The surface that the binder covered on large ribosomal subunit protein uL29 from Chloroflexota was almost entirely helical. It was rich in acidic and basic side chains, with a few leucines and an isoleucine set among them. The binder was a nanobody of 125 residues.

Target sequence: MSKLNDRRKEISELSAGEAQNQVKELRLKLFQLRLQQQRGEVKNSRVFAQTRKDIARLLHRLTVLENEQ

Starting nanobody sequence: QVQLQESGGGLVQAGGSLRLSCTTSGFIGSGAIISWFRQAPGEEREFVGAIRISSGRTDYADSVEGRFTISRDNAKNTFYLQMNSLKTEDTAVYYCARIVALLLGDLLPDDVDVWGQGTQVTVSS

Folding the sequences together gives this model.
């Protein structure tokens, strides 16, 4: 519960610019992970799944911010 | 093509202080996290602390909270780990790491994009 609340707090403090920058960097990370996976080099799917979830959370944050303007 | 280089390790007596440096090259990313990990002989690498570059927010492992501080040199691409009140259990190789992640909490070695080479810290009783 407290970790979930801390996570929500950290996301809610992001500006649109910060969120956009993080999406860009995480998409690059996701691309690199996909290349590694195609070569059989990634054995831990946790990072891949977490990166996808982080992108989804950021895109949701950006939608919230756009609706507030 | 980010590279990380640690320095400042050495031998120090328990209760003492030591400052580690992490110099970055080719690193440009306001959305990144710089983190410190450590590894004692025969152990896995464990999280020590992290700083979000864009905000300066920090997070620390419970075992070092209140004793270790991460900071950044604004004029240079250098990050510091100030270690105070050192204990023998702090003896380890310390690694600087770059991570791209949404949250500072729950960082694991698998989250790391780039590792430094490590610097040895030895705390004697």
């Amino acid at each position: 519960m407290s970790k979930l609340n801390d996570r929500r707090k950290e996301i809610s403090e992001l500006s649109a610019g910060e969120a956009q920058n993080q999406v860009k960097e995480l998409r690059l990370k996701l691309f690199q992970l996909r290349l590694q996976q195609q070569r059989g080099e990634v054995k831990n799917s946790r990072v891949f799944a977490q990166t996808r979830k982080d992108i989804a959370r950021l895109l949701h944050r950006l939608t919230v911010l756009e609706n507030e303007q | 093509q980010v590279q990380l280089q640690e320095s400042g390790g050495g031998l120090v007596q328990a209760g003492g202080s030591l400052r580690l440096s992490c110099t970055t090259s080719g690193f440009i990313g306001s959305g990144a996290i710089i983190s410190w990990f450590r590894q004692a002989p025969g152990e896995e690498r464990e999280f020590v602390g992290a700083i979000r570059i864009s905000s300066g927010r920090t997070d620390y492992a419970d075992s070092v909270e209140g004793r270790f501080t991460i900071s950044r040199d604004n004029a240079k691409n250098t990050f510091y780990l100030q270690m105070n009140s050192l204990k023998t259990e702090d003896t380890a190789v310390y690694y600087c790491a770059r991570i791209v992640a949404l949250l500072l909490g729950d960082l694991l070695p698998d989250d790391v994009d780039v590792w430094g080479q490590g610097t040895q810290v030895t705390v004697s009783s």

Residues are numbered sequentially along each chain, without an antibody numbering scheme. All structures were computer models, and every effect on binding was predicted from them rather than measured.

At the start, the nanobody's CDR3 loop supplied most of the contacts, through a hydrophobic stretch and several aspartates, while two CDR2 arginines paired with target glutamates. Each design made one swap in the best design so far.

The first design, L108G, removed a CDR3 side chain that rested against target R46. The variant was predicted to perform worse than the starting nanobody and was set aside. It could not be placed reliably on the target. Glycine presumably gave up the contact with the arginine and made the loop more flexible.

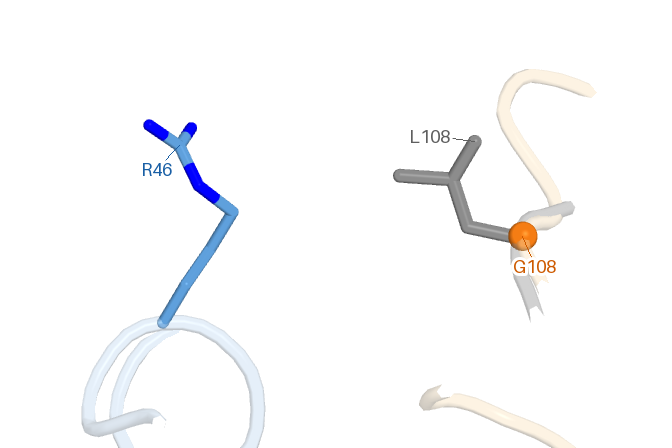
L108G beside target R46, with the old side chain in gray, the new one in orange and target residues in blue. Here and below, any dashes link polar atoms that lie close in one sampled model; only those that persist from model to model count as bonds in the text.

V100K put a lysine in CDR3 where valine lay against target E25 and L26 and made a backbone hydrogen bond to K29. The prediction was a large loss of affinity. No dependable bound structure emerged. Although lysine might have paired with E25, it probably suited L26 poorly and brought positive charge near K29.

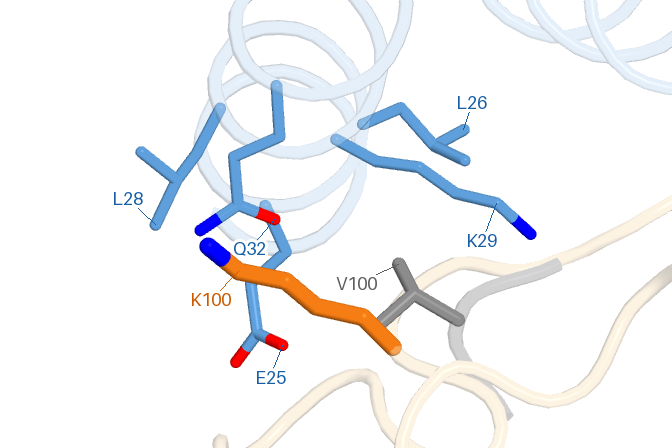
V100K laid onto the earlier pose, with target E25, L26 and K29.

L103I rearranged the branching of a CDR3 leucine that touched target R7 and E10. The swap left the nanobody a weaker predicted binder, with uncertain contacts. Isoleucine branches right beside the backbone, which may have made it harder to lay the side chain along those two residues.

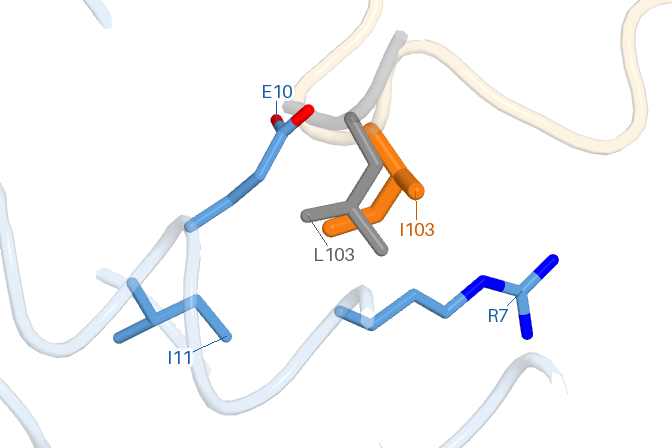
L103I with target R7, E10 and I11.

L104N placed a small amide at the next CDR3 position, where leucine was linked to target E10 by a backbone hydrogen bond. The model suggested lower affinity than before and did not settle on a binding arrangement. Since asparagine has the same backbone groups, the loss may have reflected a role for the hydrophobic side chain in shaping the loop.

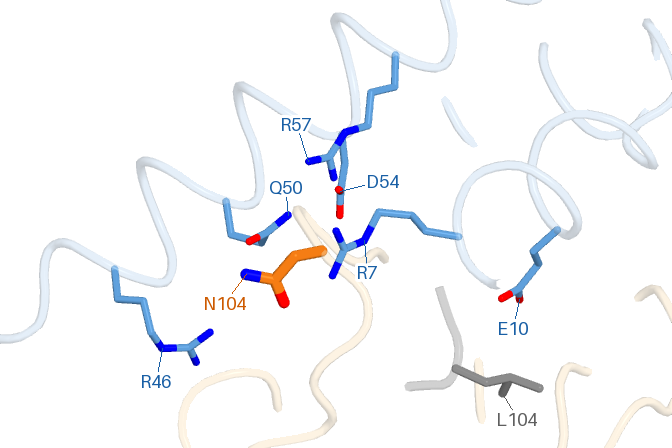
L104N laid onto the earlier pose, with target R7, E10, Q50 and D54.

L104Y exchanged the same leucine, with its backbone bond to target E10, for an aromatic residue. The computed interface was likely worse than that of the starting nanobody. Its geometry remained unclear, but tyrosine may have been too bulky or too polar at its tip.

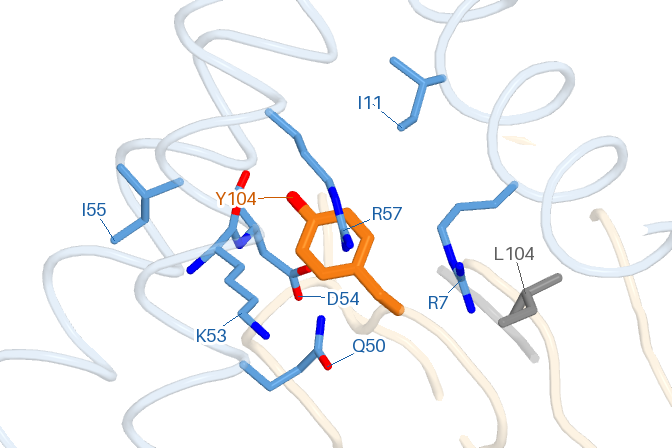
L104Y laid onto the earlier pose, with target R7, I11, D54 and R57.

V100D introduced an acid in place of the valine beside target E25, L26 and K29. In the prediction, this variant performed far worse than the starting nanobody. No trustworthy placement was found, though repulsion from E25 was a plausible cause. With both charges disfavored, the position appeared to need a nonpolar side chain against L26.

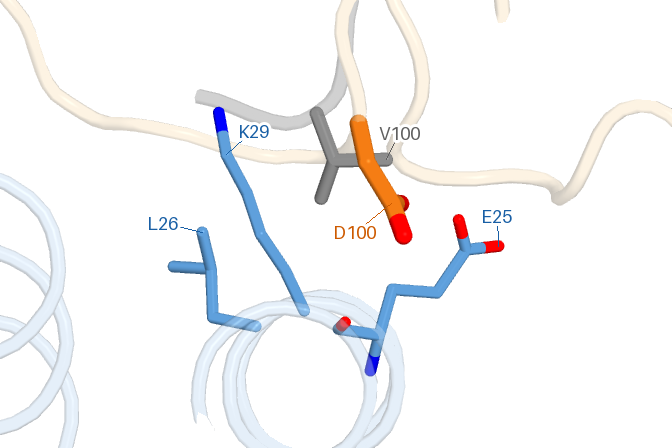
V100D laid onto the earlier pose, with target E25, L26 and K29.

L103F set a phenyl ring where leucine met target R7 and E10. The modelled result was a probable gain in affinity, and this became the best design so far. Phenylalanine kept both contacts and also reached target I11 and R57. Its longer, flatter side chain probably covered more of the nonpolar surface offered by the isoleucine and the stems of the charged residues.

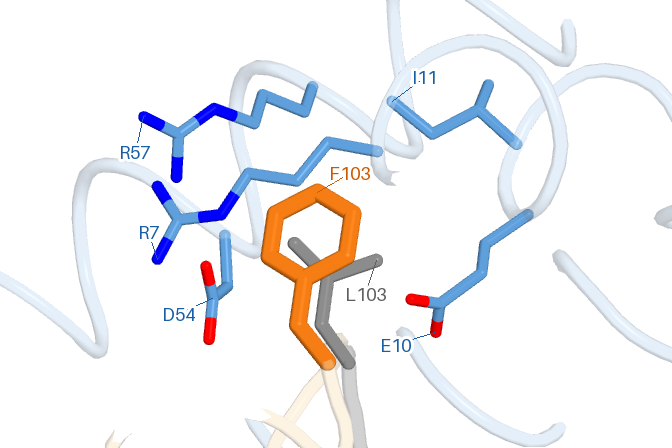
L103F with target R7, E10, I11 and R57.

F103K replaced that ring, and its contacts with target R7, E10, I11 and R57, with a flexible cation. The nanobody was predicted to bind about equally well, so phenylalanine stayed. Lysine lay against target R7 despite their like charges. Binder D106 lost its salt bridge to R7, while binder R57 gained one to target E10 and binder D113 came against target K29. Those gains may have offset the losses, and reach seemed to matter more here than aromaticity.

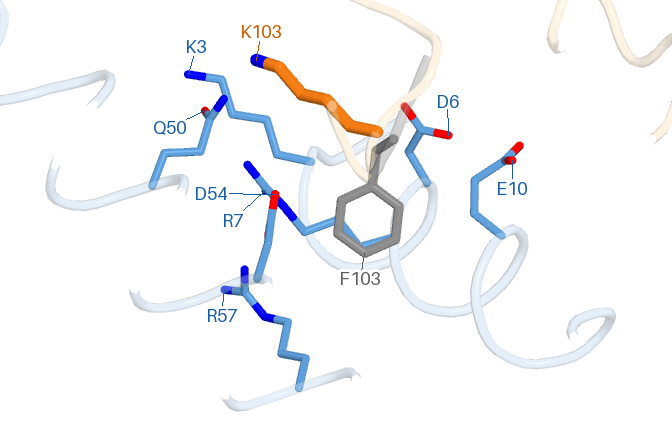
F103K with target R7, E10, D54 and R57.

L102W enlarged a CDR3 leucine that sat among target I11, D54, R57 and L58 and formed a backbone hydrogen bond to D54. The model put affinity far below that of the best design so far. It offered no reliable view of the new contacts, but the double ring was probably too large for the space that leucine filled.

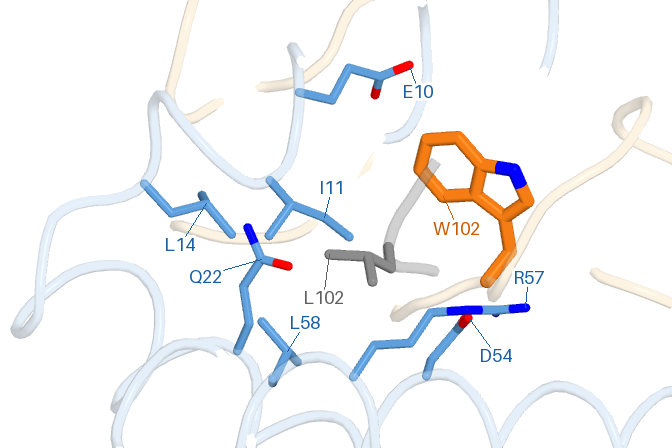
L102W laid onto the earlier pose, with target I11, D54, R57 and L58.

L102K brought a charge to the same leucine's place among target I11, D54, R57 and L58. The predicted interface was far worse. Lysine only grazed target E10, Q50 and D54, and the nanobody shifted. Binder A101 and F103 found new contacts, but the bond from V100 to target K29, the contact of F103 with target R57 and the salt bridge from D111 to target R46 were lost. The leucine had apparently anchored the whole loop in a hydrophobic patch.

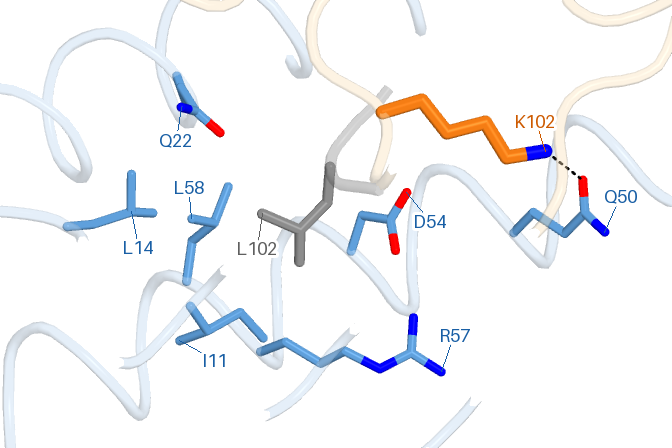
L102K with target I11, Q50, D54, R57 and L58.

L108I changed the shape of the leucine resting on target R46 without changing its size. Against the target, the variant was expected to perform worse than the best design so far. Isoleucine made only glancing contact with target N44 and R46, and binder G31 lost a backbone hydrogen bond to target E25. As with glycine, the side chain probably failed to cover the arginine as leucine had.

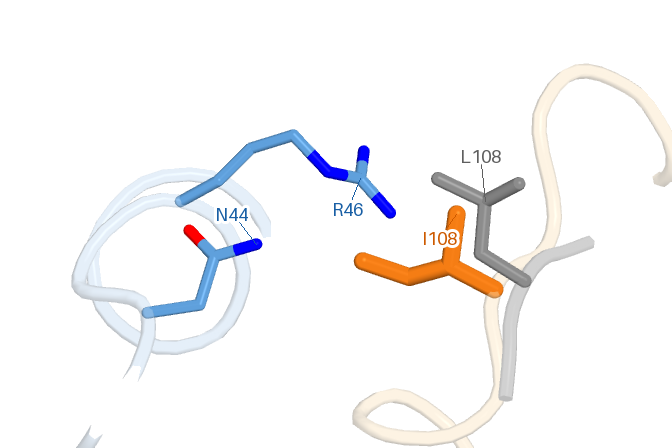
L108I with target N44 and R46.

L102H substituted an imidazole ring for the leucine lodged against target I11, D54, R57 and L58. The calculation pointed to a large loss in affinity, and the bound arrangement was unresolved. Taken with tryptophan and lysine, histidine suggested that this site required both the modest size and the nonpolar character of leucine.

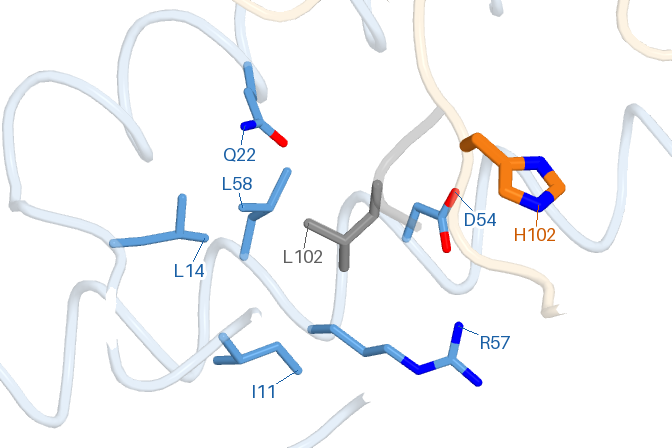
L102H laid onto the earlier pose, with target I11, D54, R57 and L58.

R52T shortened a CDR2 arginine that merely brushed target Q22 in the best design so far, although it had paired with target E10 at the start. The swap left a far weaker predicted binder that could not be positioned with confidence. The faint Q22 contact did not explain so large an effect, but losing a positive charge near E10 may have contributed.

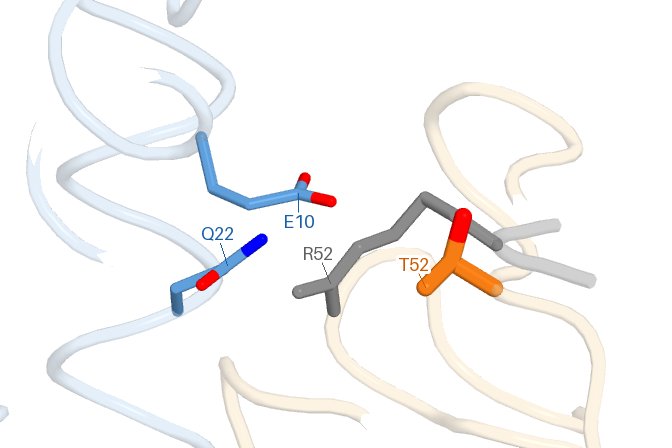
R52T with target E10 and Q22.

D113Y put tyrosine in place of a CDR3 aspartate that formed a salt bridge with target K29. Modelling suggested much lower affinity than before, without yielding a dependable structure. A neutral ring could not reproduce the charge pair, and its bulk may also have disturbed the loop.

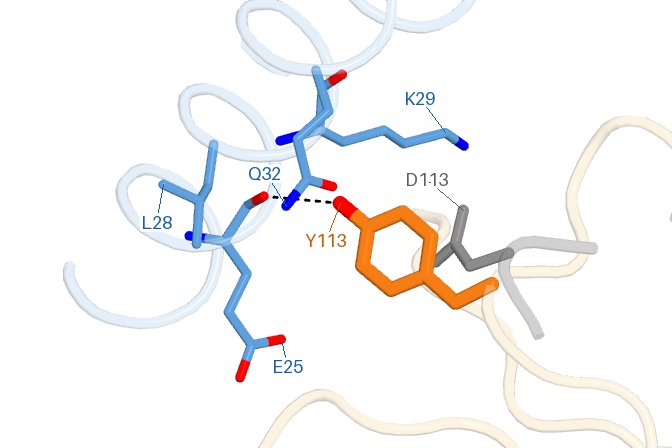
D113Y with target E25, L28, K29 and Q32.

G29S added a small side chain in CDR1, where glycine scarcely reached target E25. The computed interface was likely better, and the swap was carried forward with L103F. Serine settled against E25 and binder D113 against target K29, although binder G31 lost its backbone bond to E25. A closer fit along this helix probably outweighed that loss.

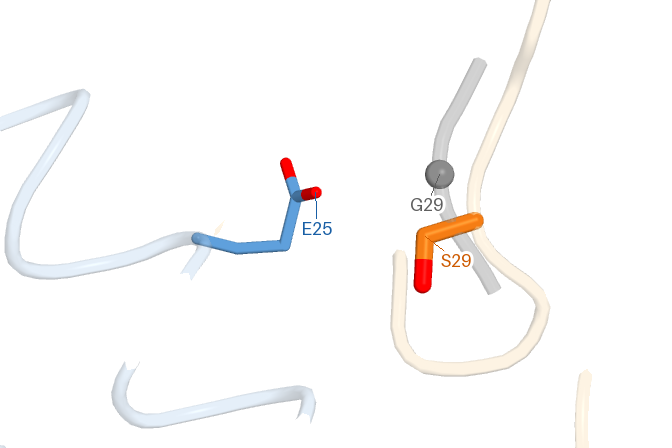
G29S with target E25.

L104I exchanged the leucine whose backbone bonded to target E10 for its isomer. This variant was predicted to outperform the best design so far and took its place. The backbone bond persisted, binder S29 gained a hydrogen bond to target N21, and binder R57 came to lie against E10, while L102 lost contact with target I11. The local contacts did not explain the gain. Given the asparagine and tyrosine results, a medium-sized aliphatic residue may have supported the loop best, with isoleucine adding stiffness.

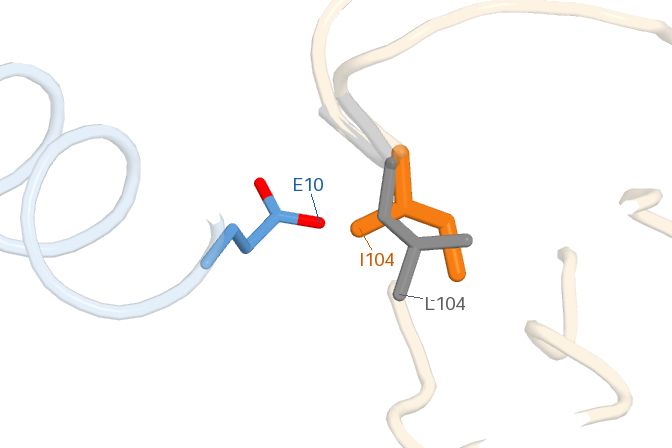
L104I with target E10.

G31L gave a hydrophobic side chain to a CDR1 glycine in faint contact with target Q22. It left the nanobody a weaker binder in the model. Leucine did meet target Q22, E25 and L26, but the nanobody moved. Despite new contacts from binder S29, S30 and I33, the hydrogen bond from S29 to target N21 disappeared, as did the salt bridge from R52 and the packing of binder R57 at target E10. Making room for leucine apparently cost more than it returned.

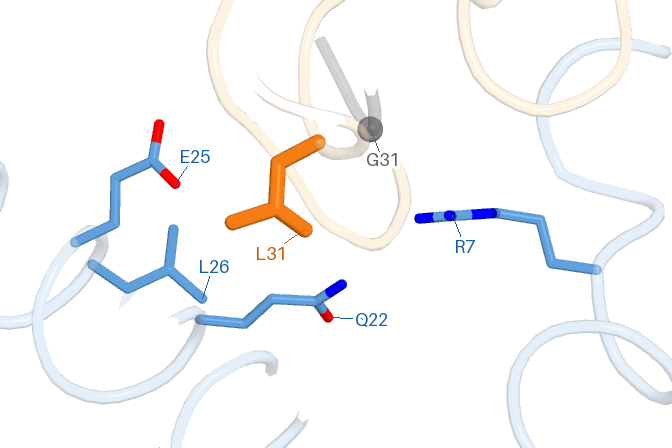
G31L with the old binder laid onto the new pose, showing target R7, Q22, E25 and L26.

R57H altered the binder's CDR2 arginine that lay along target E10 and formed a salt bridge with E13, close to the like charge of K9. The model suggested that affinity fell, and arginine was retained. Histidine only skimmed the two glutamates, and binder S29 lost its bond to target N21. Any relief from K9 seemed too small to repay the lost reach and charge.

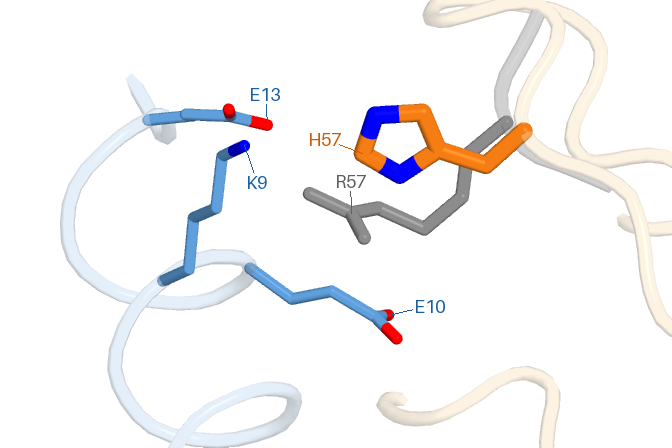
Binder R57H with target K9, E10 and E13.

The best design overall was G29S + L103F + I104's parent swap L104I, which had a confidently modelled interface and was predicted to bind far better than the starting nanobody.

Final sequence: QVQLQESGGGLVQAGGSLRLSCTTSGFISSGAIISWFRQAPGEEREFVGAIRISSGRTDYADSVEGRFTISRDNAKNTFYLQMNSLKTEDTAVYYCARIVALFIGDLLPDDVDVWGQGTQVTVSS

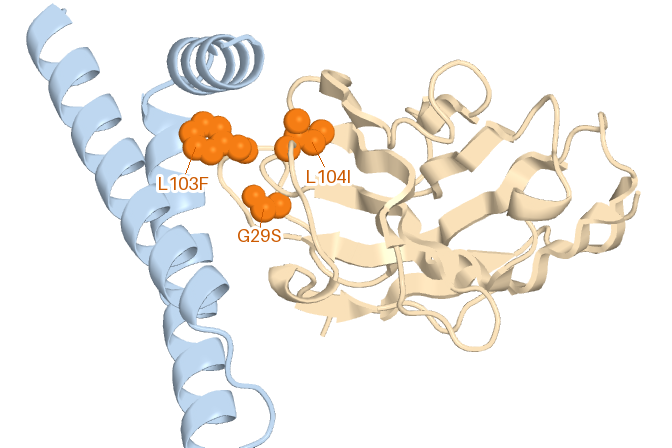
The final complex, with the target in pale blue, the binder in pale orange and the side chains that differ from the start as orange spheres.

On this target, the predictions favored a hydrophobic CDR3 core surrounded by complementary charges. The core called for a compact nonpolar V100 against target E25 and L26, and for L102 against target D54, R57 and L58. Binder position 103 favored a long side chain reaching target R7, with phenylalanine and lysine about equal. Isoleucine did best at 104 and leucine at 108, while CDR1 favored small residues, serine at 29 and glycine at 31.

Around that core, the predictions favored keeping binder R52 and R57 opposite target E10 and E13, and D113 opposite target K29. Binder D106, D110 and D111 also met target K3, N44 and R46, respectively, though they were never varied. The swaps most to be avoided, judging by predicted affinity, were a charge at 100, a bulky or polar residue at 102, and removal of the charge at 52 or 113.